The target was a four helix bundle protein from Bacteroidota, possibly represented here by a single domain.

Target sequence: MAKDYKELKIWQQAMDLVLMVYKATGNMPREENYGLTNQIRRAAVSIPSNIAEGESRGTKEFIQFLKIVQGSMAELETQLILTSRLNMIETNKVEDIIDFMTGVKKQTYNLINKLSKKL

Starting binder sequence: MSIEEEIVKDFEENYERRYKENPKKGERFFAAVAKFLKAIIKDKEGSEEFEALFKAFIDRFERYFERNGDSEALELVRELFQ

Backbone model:
Amino acid sequence: MAKDYKELKIWQQAMDLVLMVYKATGNMPREENYGLTNQIRRAAVSIPSNIAEGESRGTKEFIQFLKIVQGSMAELETQLILTSRLNMIETNKVEDIIDFMTGVKKQTYNLINKLSKKL
Amino acid sequence: MSIEEEIVKDFEENYERRYKENPKKGERFFAAVAKFLKAIIKDKEGSEEFEALFKAFIDRFERYFERNGDSEALELVRELFQ
Repeated sequence: MAKDYKELKIWQQAMDLVLMVYKATGNMPREENYGLTNQIRRAAVSIPSNIAEGESRGTKEFIQFLKIVQGSMAELETQLILTSRLNMIETNKVEDIIDFMTGVKKQTYNLINKLSKKL
Repeated sequence: MSIEEEIVKDFEENYERRYKENPKKGERFFAAVAKFLKAIIKDKEGSEEFEALFKAFIDRFERYFERNGDSEALELVRELFQ
């Protein structure tokens, strides 16, 4: 079992977010395959990647990786809003992803606070 | 290529980037991802999508480690089938 059920749940939710993003970006314009699509998918995959890498380290380092995750979620949100304004992804699909990501943001913030108390 | 295979391909790129920077960084990254995936599958709360991710992860990294002759990593991947 993972060391902490909360860490496992956040990682699972981050992977669910990645799945949502890859499904939503599957129909983006072809000229964006090396541009905006790539940027969005990189931001999404970095979230579970940095949670996993940070979990393998000490508490202080894990907090730093979780702050990187917060930055990746901000980047992803900005890029998704851009796709909606450019009519590349339906606004309701972008809103669904951002709403789901709000939950991941809250769990990440709570985990940072929990870990900070251990310092 | 399925969505799950595309995601795992991007995880492989993330592994490679870390490994080129520092082999231990790549090893820690892979081990952590594998541990999380195994825990979700064993908890039986995983979706069909997570089962597909798990299969894609195993299939892709097994071939990668076989190609690169990394017997320690290959043994770890094969333990995930357990």

All structures and binding effects described here were computational predictions, not laboratory measurements.

## Trial 1

K35G/F36L/L37I shifted predicted binding sharply downward from the starting design, which served as the template. In binder helix 2, K35 had formed a salt bridge with target E55, F36 had packed against target E7, L8, W11, A52 and E55, and L37 had touched target W11. The variant could not be placed reliably. Glycine and β-branched isoleucine may have weakened the helix, but the replacements could not be judged separately.

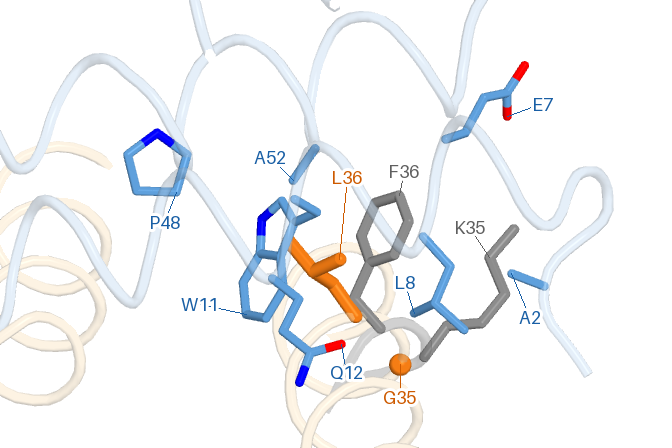
F36L and K35G overlaid on the template pose near target L8, W11 and A52, with old side chains in gray, new ones in orange and target residues in blue. The close-ups each come from a single predicted structure, whose polar contacts are dashed; the text follows the consensus of the predictions, so the two can differ.

## Trial 2

The K25W/E45V variant was predicted to bind much less strongly than the template. Binder K25, in helix 2, had only grazed target R57, and the loop residue E45 had made no persistent contact. No dependable pose emerged, and these sparse contacts did not explain why.

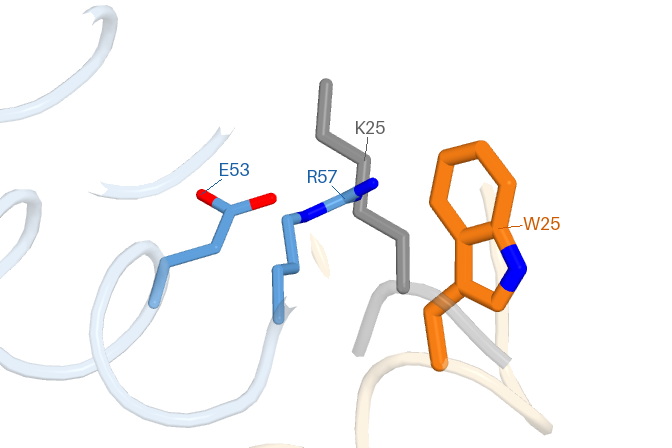
K25W overlaid on the template pose beside target E53 and R57.

## Trial 3

The A32F/L37V change seemed to hurt predicted binding badly. In binder helix 2, A32 had rested against target A52, whereas F32 also reached target W11 and E55. V37 lost the leucine's contact with W11. Binder F36 no longer touched target A52 or E55, and binder A39 left target L8, suggesting that the added ring displaced existing packing.

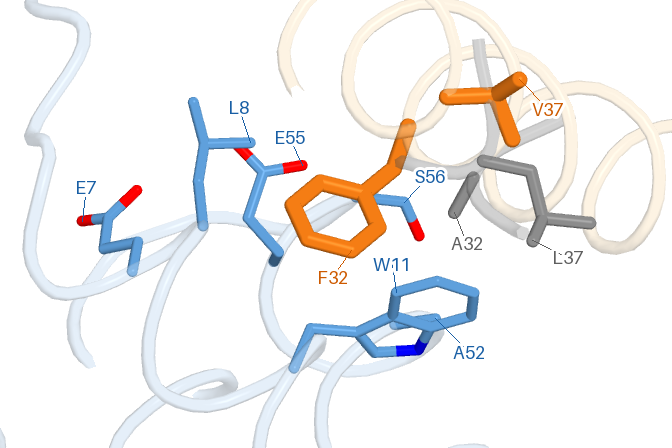
A32F and L37V near target W11, A52 and E55.

## Trial 4

With I3V/F29I/F50L introduced, predicted affinity fell steeply and the binder adopted a different pose. Its position 3, in helix 1, moved from target Y22 to R41 and V45, and position 29, in helix 2, moved from target S49 to L8 and W11. In helix 3, L50 lost the phenylalanine's packing against target Q12, M15 and D16. These smaller side chains may together have been insufficient to hold the original orientation.

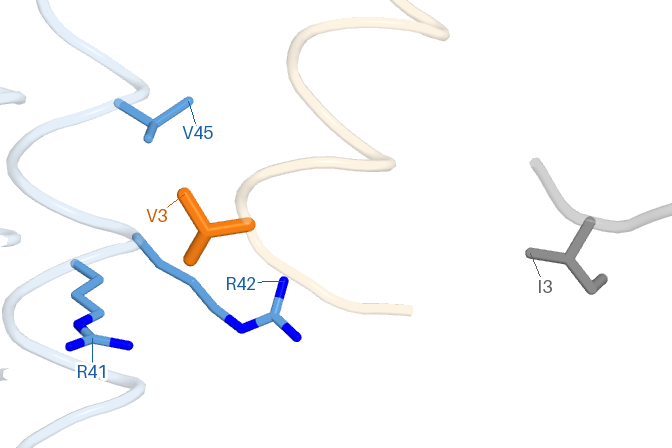
I3V near target R41, R42 and V45, with the template overlaid on the new pose.

## Trial 5

K25R/E49D moved predicted binding upward, and the variant became the template. Where binder K25 had scarcely reached the target, R25 packed against target E53 and formed a salt bridge with it, despite lying near the positive target R57. In helix 3, D49 preserved the salt bridge to target K23 and also touched target L19. Binder K35 gained contact with target M1, while binder V33 left target W11. The new charge pair, suited to arginine's long reach, plausibly contributed, although neither replacement was tested alone.

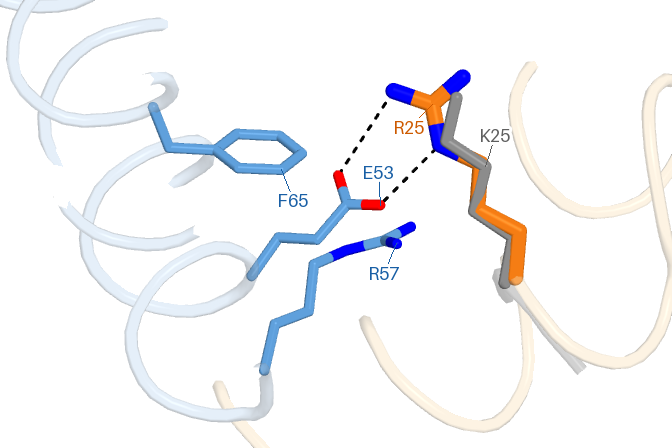
K25R with target E53, R57 and F65.

## Trial 6

The E6I/E13N variant appeared, in the prediction, to bind far less strongly than the template. In binder helix 1, E6 had packed against target Y22 and paired with target R41, while E13 had paired with target R42. Both replacements removed negative charge facing these arginines. However, the variant had no reliable pose, so charge loss could not be established as the cause.

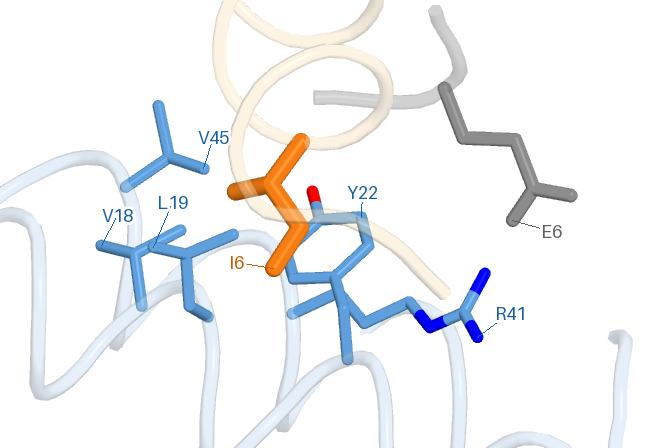
E6I overlaid on the template pose near target Y22, R41 and V45.

## Trial 7

The E6K/R25N/K44H change was predicted to hurt binding severely. Binder K6 still touched target Y22 but placed a positive charge near target R41, and the shorter N25 lost the salt bridge to target E53. In a binder loop, H44 kept the lysine's contact with target Q12 and added a hydrogen bond to it. Binder F50 also lost contact with target M15. Repulsion at R41 and the missing E53 pairing probably outweighed the gains.

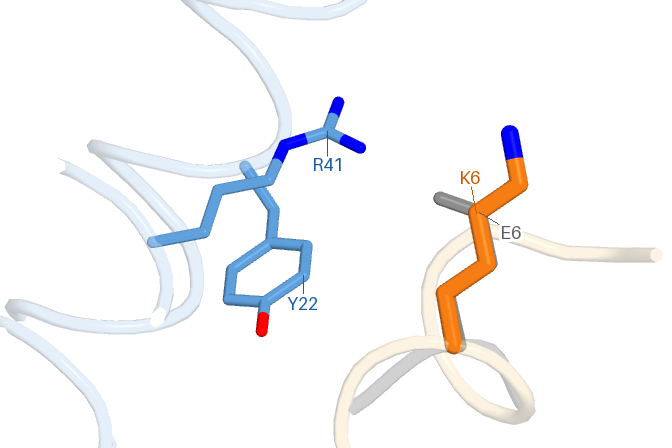
E6K beside target Y22 and R41.

## Trial 8

With E6S/D10N/E13T introduced in binder helix 1, predicted affinity held roughly steady, and the template was retained. S6 still packed against target Y22, while N10 kept the hydrogen bond to Y22 and added contact with target V45. The salt bridges from binder positions 6 and 13 to target R41 and R42 disappeared. They therefore seemed dispensable in this combination, so their loss alone was unlikely to explain trial 6.

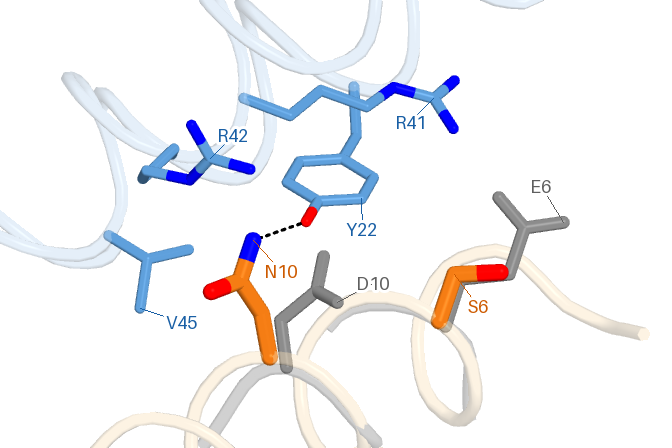
D10N and E6S near target Y22, R41, R42 and V45.

## Trial 9

For F11L/F36N/F81R, the direction of predicted binding was upward, and all three replacements entered the template. In binder helix 1, F11 had touched target M15, V45, P48 and S49, whereas L11 touched only V45. In helix 2, N36 gave up contact with target A52 but retained packing against target L8 and W11, and it formed hydrogen bonds to target E55 and the backbone of target A2. Binder V33 regained target W11. Position 81, in helix 4, had no stable target contact before or after.

An amide may have suited position 36 because it could satisfy polar groups bordering a hydrophobic patch, although its contribution was not isolated.

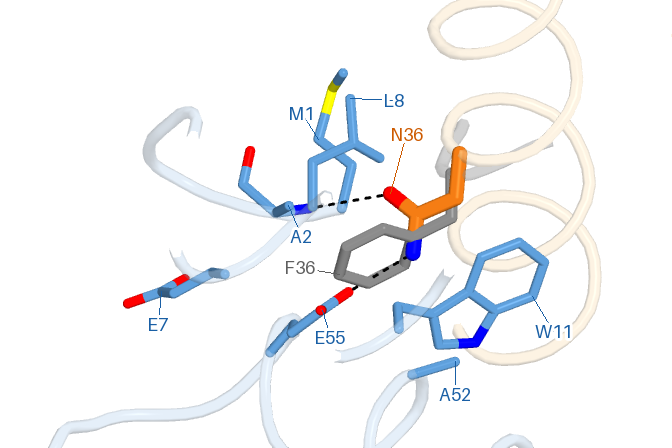
F36N among target A2, L8, W11 and E55.

## Trial 10

The R18H/N36A variant was predicted to bind less strongly than the template. In binder helix 1, H18 lost the arginine's salt bridge to target E53. A36 still touched target W11 but lost the L8 contact and the hydrogen bonds to target A2 and E55. Binder Y19 formed a new hydrogen bond to E53, which apparently did not compensate.

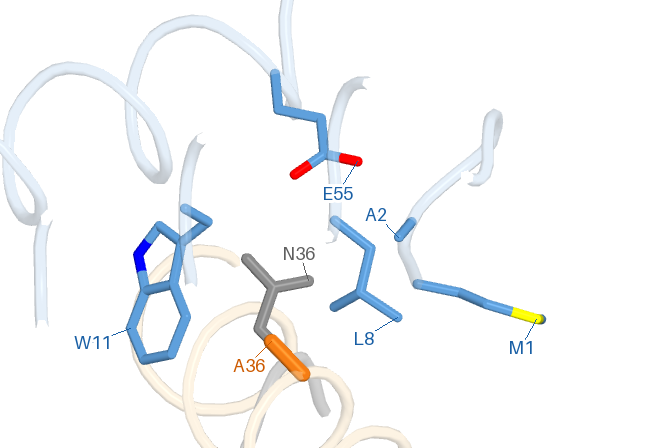
N36A near target A2, L8, W11 and E55.

## Trial 11

The V33W/D49E change seemed to hurt modelled binding. In binder helix 2, W33 extended the valine's contact with target W11 to include M15, P48 and S49. However, binder L11 lost target V45 and binder L53 lost target L19. E49 made the same contacts as D49, with target L19 and K23, so crowding by the tryptophan was the more plausible explanation.

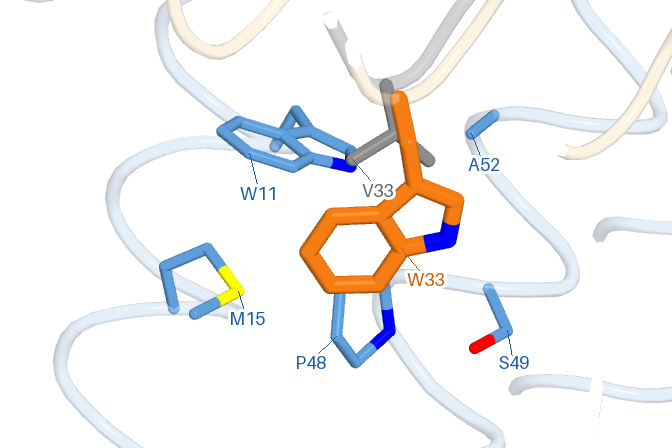
V33W among target W11, M15, P48 and S49.

## Trial 12

With I7K/L11F/D49H introduced, computed affinity dropped sharply, and no credible pose was obtained. In helix 1, binder I7 had packed against target V18, L19 and Y22, a hydrophobic patch poorly suited to a charged lysine. H49 removed the acid that had paired with target K23. F11 merely restored the starting residue near target V45, making the other replacements likelier causes.

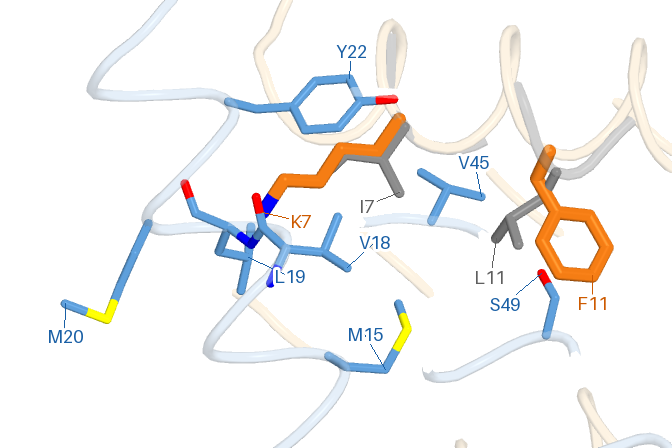
I7K and L11F overlaid on the template pose near target V18, L19, Y22 and V45.

## Trial 13

N14A/L37F left predicted binding essentially level and was not carried forward. Binder N14, in helix 1, had only brushed target V45 and S49, so little was lost with alanine. F37 packed against target W11 as the leucine had, suggesting room for a larger hydrophobic group. Binder R18 and Y19 gained hydrogen bonds to target N50 and E53, respectively, while binder L53 lost target M15.

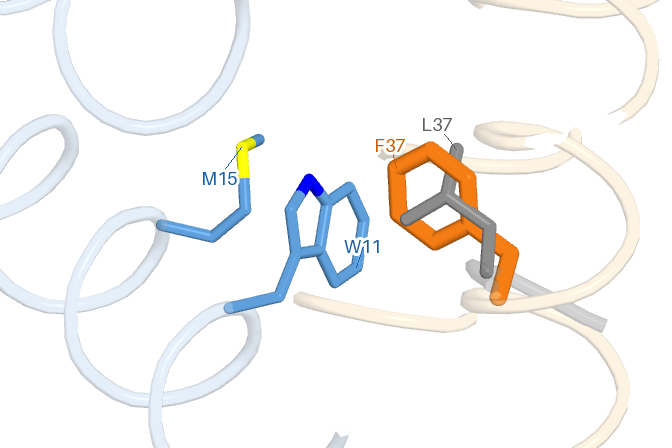
L37F beside target W11 and M15.

## Trial 14

The I3R/I7Y/N14E variant, altered throughout binder helix 1, was predicted to bind far more weakly than the template, and its pose shifted. R3 lost the isoleucine's packing against target Y22 and K23, Y7 left the target V18, L19 and Y22 patch for M15, and E14 made no lasting contact. The salt bridge between binder D49 and target K23 also broke. The larger, more polar side chains probably fitted poorly where the isoleucines had anchored the helix.

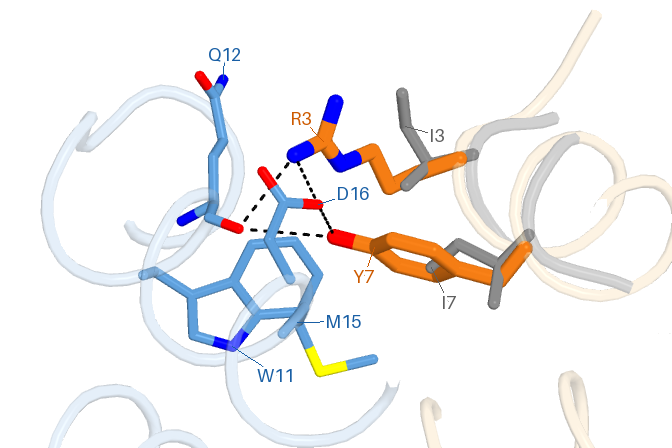
I7Y and I3R with target W11, Q12, M15 and D16, with the template overlaid on the new pose.

## Trial 15

The R28Q/F29L change in binder helix 2 was predicted to hurt binding. Q28 removed a positive charge near target R57, which might have been expected to help. However, position 29 moved from target S49 to A52 and E53, binder R25 lost its salt bridge to E53, and binder L11 lost target V45. The phenylalanine may have supported this local arrangement.

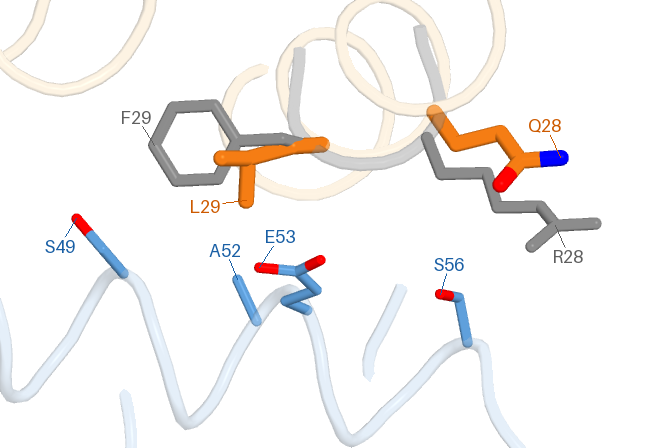
F29L and R28Q near target S49, A52, E53 and S56.

## Trial 16

With E6Q/N14A/E51K introduced, predicted affinity remained about the same, and the template was kept. Binder Q6 still packed against target Y22 and exchanged the salt bridge to target R41 for a hydrogen bond. A14 only skimmed target S49, and position 51, in helix 3, had no regular target contact with either side chain. A neutral polar residue again appeared adequate at position 6.

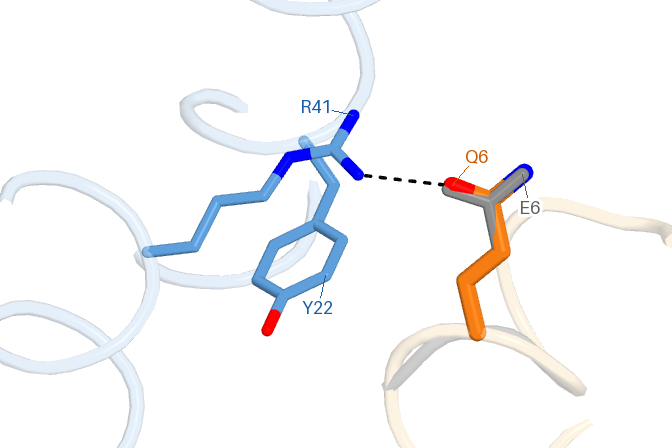
E6Q beside target Y22 and R41.

## Final design

The best design, from trial 9, carried F11L/K25R/F36N/E49D/F81R. It was predicted to bind far better than the starting design, with a confidently modelled interface.

Final binder sequence: MSIEEEIVKDLEENYERRYKENPKRGERFFAAVAKNLKAIIKDKEGSEDFEALFKAFIDRFERYFERNGDSEALELVRELRQ

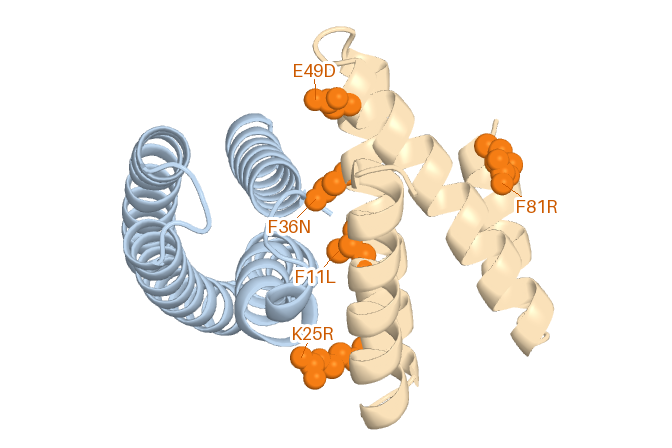
The final complex, with the target in pale blue, the binder in pale orange and side chains differing from the start as orange spheres.

Because replacements were always combined, preferences at single positions remained inferences. The predictions favored a hydrophobic interface spanning three binder helices. In helix 1, I3 and I7 covered target Y22, with I7 also reaching V18 and L19, and L11 met target V45. In helix 2, F29 lay against target S49, the small A32 against A52, and V33, L37 and I40 against W11. In helix 3, F50 and L53 covered target M15.

Around this core, the predictions favored matched polar groups: arginines at binder positions 18 and 25 for target E53, asparagine at 36 for target E55 and the A2 backbone, an acid at 49 for target K23, and aspartate or asparagine at 10 for target Y22. Serine or glutamine at 6, alanine at 14 and phenylalanine at 37 were tolerated.

The predictions disfavored variants with aromatic bulk at binder positions 32 or 33, smaller side chains at 29 or 50, β-branched residues at 37, lysine facing target R41, or charged or bulky substitutes for I3 and I7. Additional contacts appeared to be of little value when they displaced existing packing.